Side-chain edits to a minibinder against a DUF4279 protein

A tryptophan with its broad ring open to contact stands out on one strand of the target, a DUF4279 domain-containing protein from Pseudomonadota. The other strands of the site mix aromatic and charged side chains, and a loop supplies prolines and a leucine.

Target sequence: MYPFRFEVSLRVFSKSVEPTEIAAQLGLAPKWKHKIGEQRTTPKGDPLDGVYDSSYCSFSLIRLGEEELHEMLSRTADELFPHKDLFCRIRAEGGRTEFFVGWYSTGNSGDELSCSLLGKLGELQIDLALDVYGE

The starting minibinder, 82 residues long: MSKLTYKEMKMIGKRIKQHVKKKLPGAEIKFIKKGKLTFLRFRYKGKTLDLYLNKGDDMYMVIHSRPREVAQDIVEELKSNR

Modelled complex:
Amino acid sequence: MYPFRFEVSLRVFSKSVEPTEIAAQLGLAPKWKHKIGEQRTTPKGDPLDGVYDSSYCSFSLIRLGEEELHEMLSRTADELFPHKDLFCRIRAEGGRTEFFVGWYSTGNSGDELSCSLLGKLGELQIDLALDVYGE
Amino acid sequence: MSKLTYKEMKMIGKRIKQHVKKKLPGAEIKFIKKGKLTFLRFRYKGKTLDLYLNKGDDMYMVIHSRPREVAQDIVEELKSNR
């Protein structure tokens, strides 16, 4: 398979857990956050219509060494497992959690997402969102 | 956080442009490289908005959000009378 560049973030949407509490429980600093009920804005701070209907955190995840995408996802899933109850609660209340993957290729590319990895994501209640780009 | 290459900015910019154009067929959308800055410029009914692909919070949002989410915010801002 042809190698590809990727970026991964953990994105959390919650109806009841505030962004600061999500970050505190996960031990991660969010790159982007907003709270349910706050005025919606662009990144520049310009107002949009209405208020946010969920609390949101985006955490930029760090690739270790030369790990492939499936390795990074598996390692990060293992690190997140102690927080399974948080993710399950979030989904049960109408929120969601996802690994958001930007997949940048210049040709044929691919990775194998094993049943073991997919099983971990299912148990954690974490979606996998892929935005695949190519030439 | 890694920065996008110019080629990646073109690929992502194209995806965002497609989503905006679908919702606002009358929008004019240009991909502009001006010095070290690369951005999309949106024009619609006299309103102009720039989305930077390689600068600041715009860049973070572009890298770590779905293009359709970015496009929806752009569409709402362009339709705003503010």

Every structure and effect described here is predicted, and none comes from a binding measurement.

The binder's first helix lies against target Y104 and Y133, its second against the strands bearing W32 and S58, and its third along the target loop around R40 and L48. Each trial makes one edit to the parent sequence, meaning the best binder so far, and is compared with it.

Trial 1 changes M to A at position 61, and the predicted effect is neutral. Alanine in this second-helix position still rests against target P43, as methionine does, which suggests that the long side chain is dispensable here. The parent sequence keeps methionine.

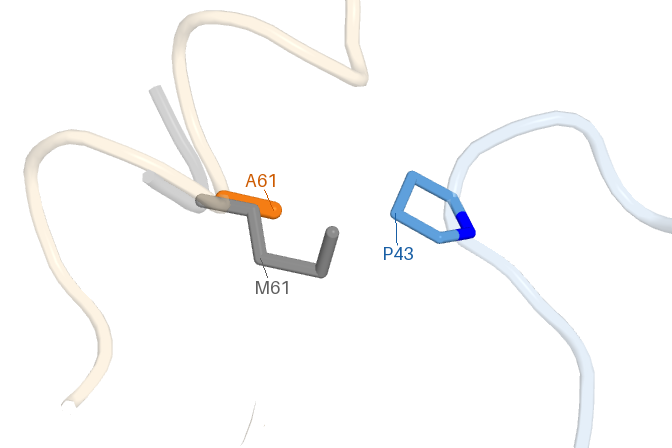
M to A at position 61, with the old side chain in gray, the new one in orange and target P43 in blue. The close-ups each come from a single predicted structure, whose polar contacts are dashed; the discussion ignores those that don't recur across predictions.

In trial 2, S to L at position 65 ranks lower. The serine, in the loop after the second helix, only grazes target R11, F100 and D131. With leucine the binder has no reliable placement, so light contact need not mean there is room to fill.

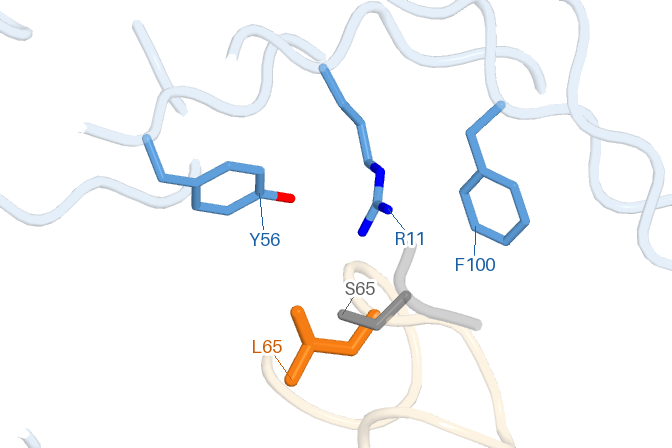
S to L at position 65, near target R11, Y56 and F100.

Trial 3, S to V at position 65, also has a negative predicted effect. Valine is smaller than leucine, yet the binding arrangement is again uncertain. The loop may need serine's small size or its polar hydroxyl.

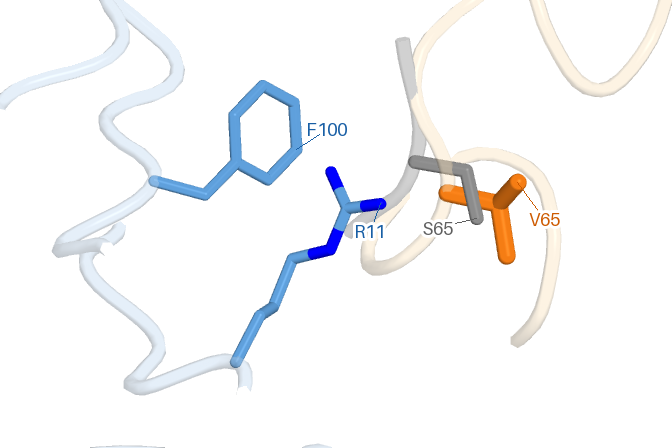
S to V at position 65, with target R11 and F100.

With I to V at position 12, trial 4 ranks higher. Isoleucine in the first helix touches target Y104 and Y133, whereas valine, one carbon smaller, keeps only Y133. Elsewhere, binder E77 meets target T42 and binder D73 loses its salt bridge to target R40. These contacts do not readily explain the gain. Valine enters the parent sequence.

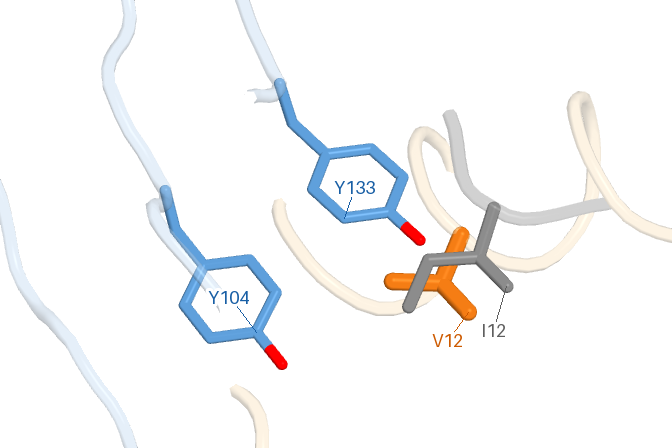
I to V at position 12, beside target Y104 and Y133.

Trial 5 changes D to S at position 57, with a strongly negative predicted effect. Aspartate in the second helix lies against target W32, and with serine no dependable complex emerges. A smaller side chain may offer the ring too little surface.

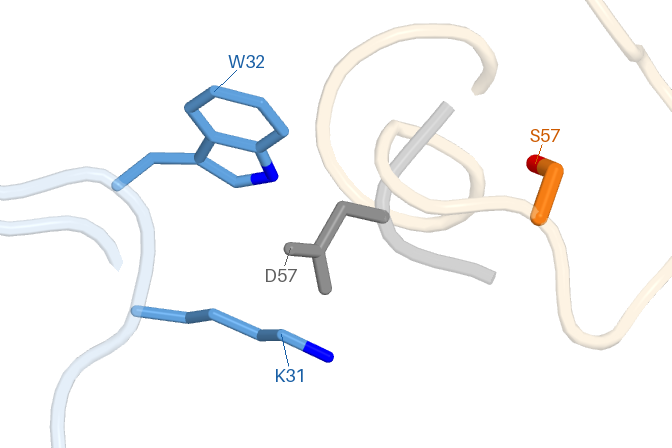
D to S at position 57, overlaid on the parent sequence's pose, with target K31 and W32.

K to M at position 3 ranks far lower in trial 6. The lysine, just before the first helix, hydrogen-bonds to target R5 through its backbone. Methionine could in principle do likewise, so that contact does not explain why the variant cannot be placed with confidence.

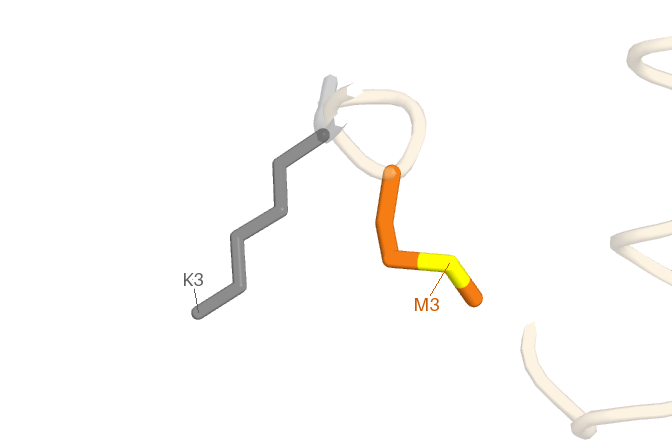
K to M at position 3, with no target residue near enough to draw.

For trial 7, V to L at position 12, the predicted effect is strongly negative. Valine's contact with target Y133 gives way to an unsettled complex. Since valine also outranks isoleucine, the likely preference is for a compact side chain beside the target's tyrosines.

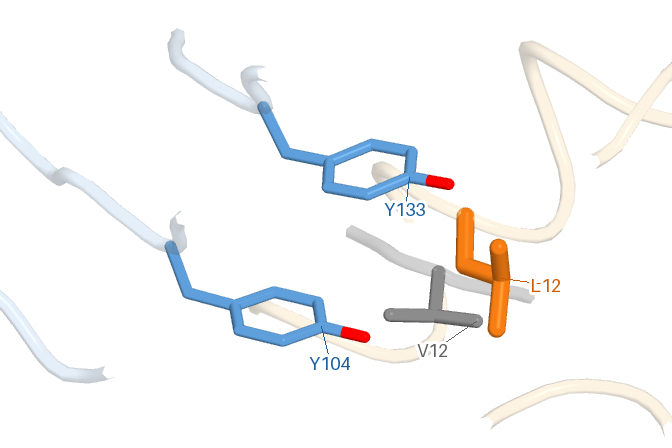
V to L at position 12, beside target Y104 and Y133.

Trial 8 makes the edit K to I at position 3 and ranks lower. Isoleucine keeps the backbone bond to target R5 and adds contact with target E7. However, binder S2 loses its hydrogen bond to that glutamate, and binder Y60 loses contact with target W32 and a hydrogen bond to target S58. The local gain may cost more elsewhere.

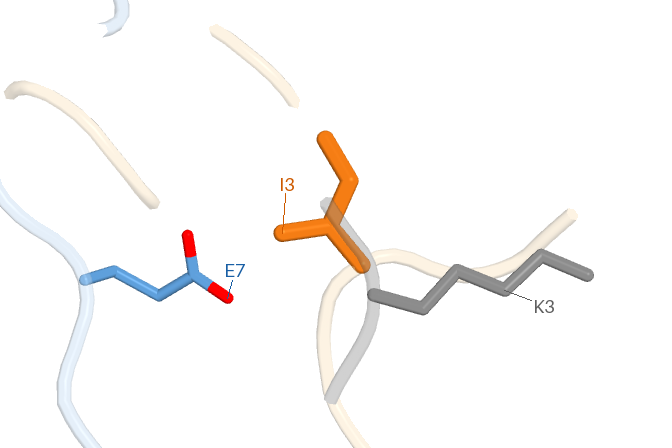
K to I at position 3, next to target E7.

The ranking is essentially unchanged in trial 9, R to Q at position 66. This loop arginine forms a salt bridge with target E98 but sits near the like charge of target R11. Glutamine removes both attraction and repulsion while staying against target F100, so the changes plausibly cancel. Arginine stays.

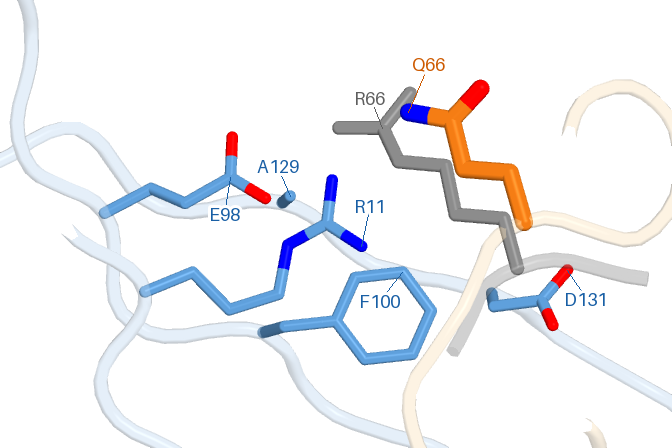
R to Q at position 66, among target R11, E98, F100, A129 and D131.

In trial 10, E to W at position 76 has a negative predicted effect. Glutamate in the third helix pairs with target R40 and touches target L48. Tryptophan touches both but cannot form the salt bridge, and binder Y60 and H64 lose contacts too. Bulk seems a poor substitute for the charge pair.

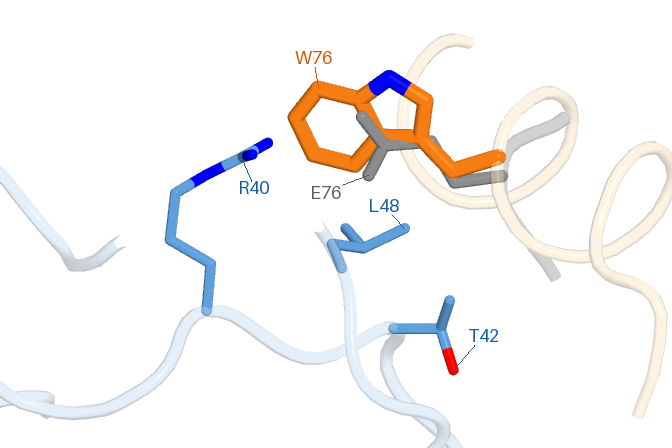
E to W at position 76, with target R40, T42 and L48.

Trial 11, D to M at position 57, ranks higher. Methionine keeps the contact with target W32 and also reaches target P43, while binder D73 regains its salt bridge to target R40. A flexible, nonpolar side chain probably suits the tryptophan and proline rings better than a carboxylate does. The edit is carried forward.

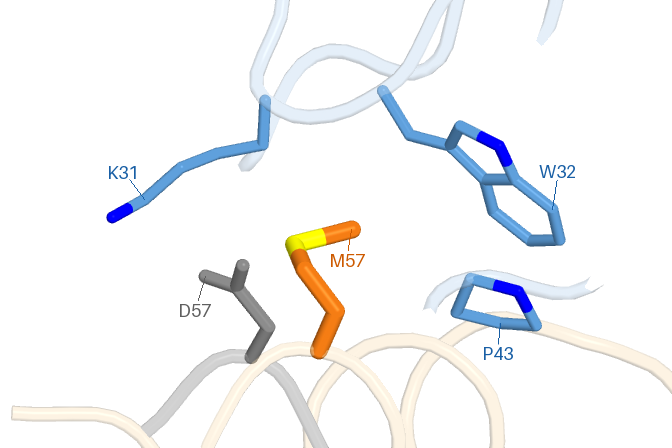
D to M at position 57, with target K31, W32 and P43.

Changing E to W at position 8 in trial 12 has a strongly negative predicted effect. The first-helix glutamate forms a salt bridge with target R5 and leans on target Y104. Tryptophan removes the charge and adds bulk, either of which could explain why the binder finds no well-defined position.

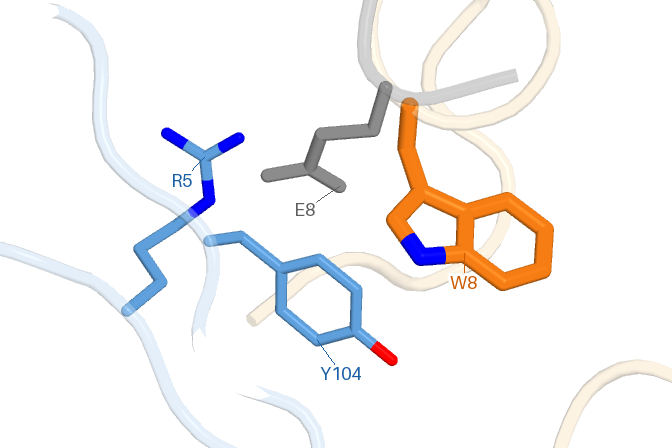
E to W at position 8, near target R5 and Y104.

Trial 13 changes M to E at position 57 and ranks lower. Glutamate is nearly as long as methionine but only brushes target W32 and P43, where methionine sits against both. Length alone therefore seems insufficient without a nonpolar tip.

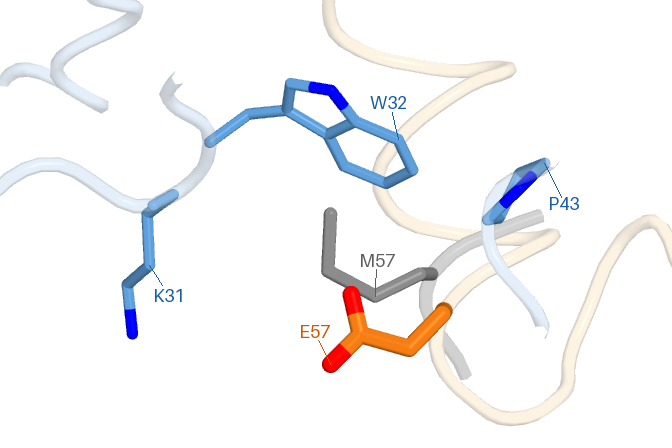
M to E at position 57, with target K31, W32 and P43.

S to F at position 65, in trial 14, ranks far lower. Unlike serine, the ring makes substantial contact with target W32 and Y56. Binder H64 gains partners too, but binder Y60 loses contacts with target K31 and S58. The added bulk appears to shift the second helix from its preferred seat.

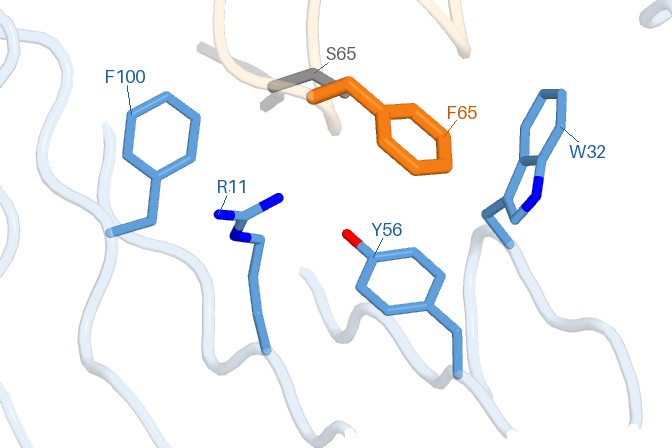
S to F at position 65, among target R11, W32, Y56 and F100.

The predicted effect of trial 15, E to K at position 8, is strongly negative. A positive charge replaces the partner of target R5, and the complex becomes uncertain. As tryptophan also fares badly, the lost salt bridge is the simplest shared explanation.

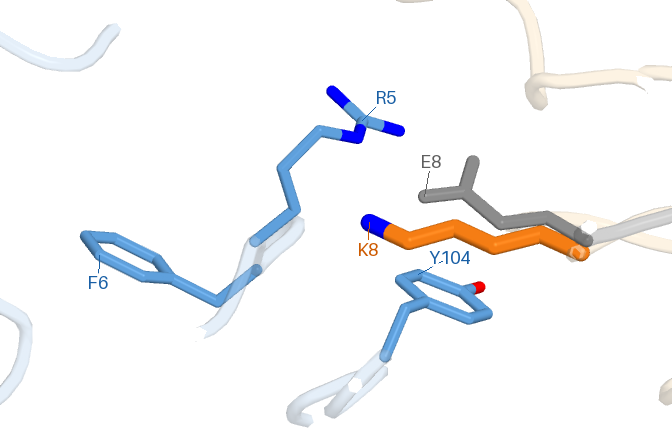
E to K at position 8, overlaid on the parent sequence's pose, with target R5, F6 and Y104.

Trial 16, S to I at position 65, ranks far lower. Isoleucine presses on target W32, which serine only skims, but binder M61 loses that ring and binder Y60 loses its hold on target S60. Every larger, nonpolar replacement tried here ranks below serine, consistent with a crowded spot.

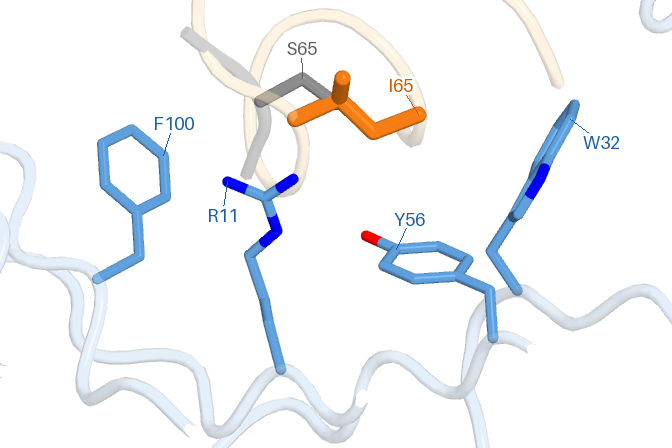
S to I at position 65, among target R11, W32, Y56 and F100.

In trial 17, E to L at position 77 has a positive predicted effect. The third-helix glutamate touches target L48 but lies near the negative charge of target D46. Leucine keeps the former contact and adds target T42, and binder V12 regains target Y104. Relief of repulsion and better packing may both contribute. Leucine joins the parent sequence.

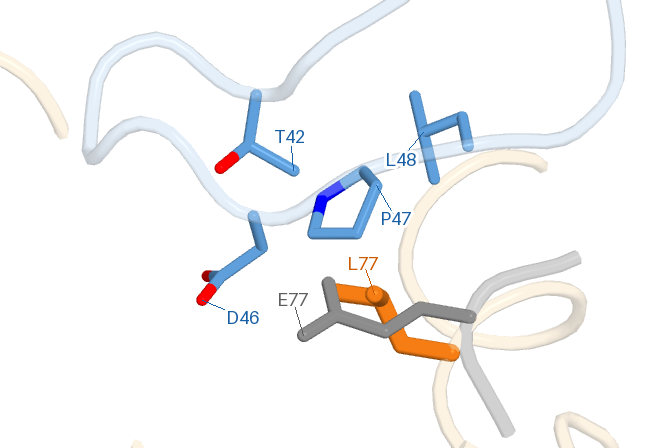
E to L at position 77, beside target T42, D46, P47 and L48.

With R to V at position 82, trial 18 ranks lower. The binder's terminal arginine lies against target P47, whereas valine makes no lasting contact with the target. Arginine's long side chain probably supplies reach that valine lacks.

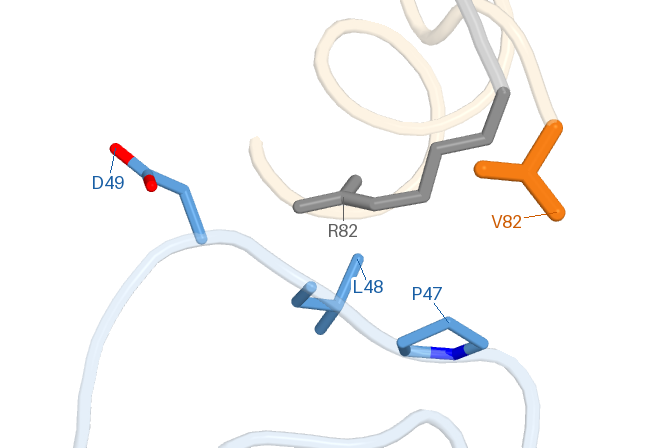
R to V at position 82, near target P47, L48 and D49.

Trial 19 changes I to L at position 63, and the predicted effect is negative. Both isomers touch target E7 from the second helix. Binder H64 gains contacts, but binder M11, V12 and Y60 lose theirs with target G134, Y104 and the S58 backbone, respectively. A change in branching may be enough to shift the binder.

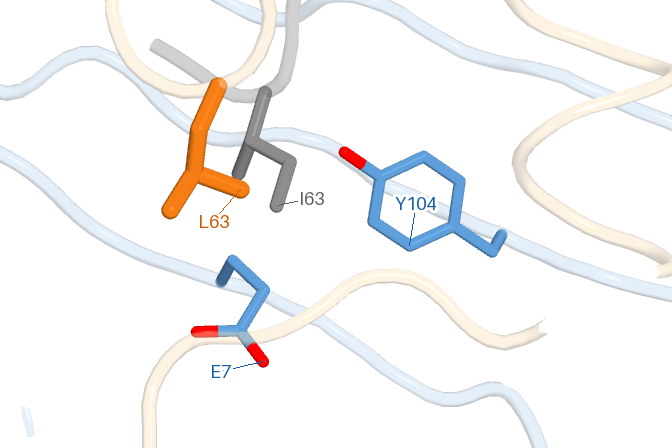
I to L at position 63, with target E7 and Y104.

The best design overall comes from trial 17 and ranks far higher than the start. It combines I to V at position 12, D to M at position 57 and E to L at position 77, and its interface is predicted with confidence.

Final sequence: MSKLTYKEMKMVGKRIKQHVKKKLPGAEIKFIKKGKLTFLRFRYKGKTLDLYLNKGMDMYMVIHSRPREVAQDIVELLKSNR

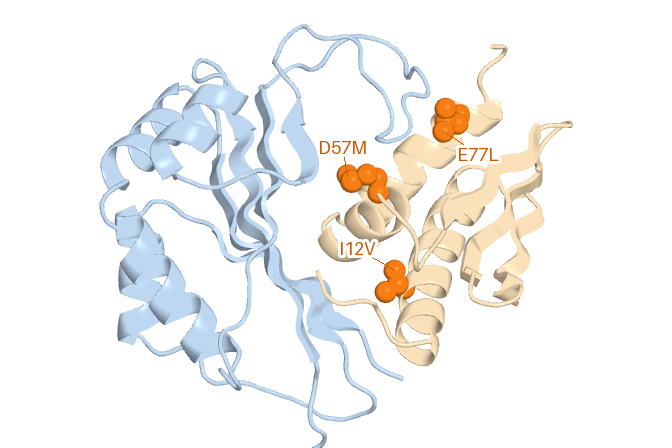
The final complex, with the target in pale blue, the binder in pale orange and the side chains that differ from the start as orange spheres.

Against this target, the predictions favor nonpolar side chains sized to their surroundings: a compact valine at binder position 12 against target Y104 and Y133, a flexible methionine at 57 against target W32 and P43, and a leucine at 77 against target T42 and L48. On the central strands, binder Y60 and H64 supply packing and hydrogen bonds, though neither is edited, and isoleucine is preferred to leucine at 63.

The predictions also favor glutamates at binder positions 8 and 76, facing target R5 and R40, along with lysine at 3, a small serine at 65 and a long arginine at 82. They argue against removing those glutamates, placing an acid beside target D46, using a small or acidic residue at binder position 57, and adding bulk at 12 or 65, even when that bulk makes new contacts.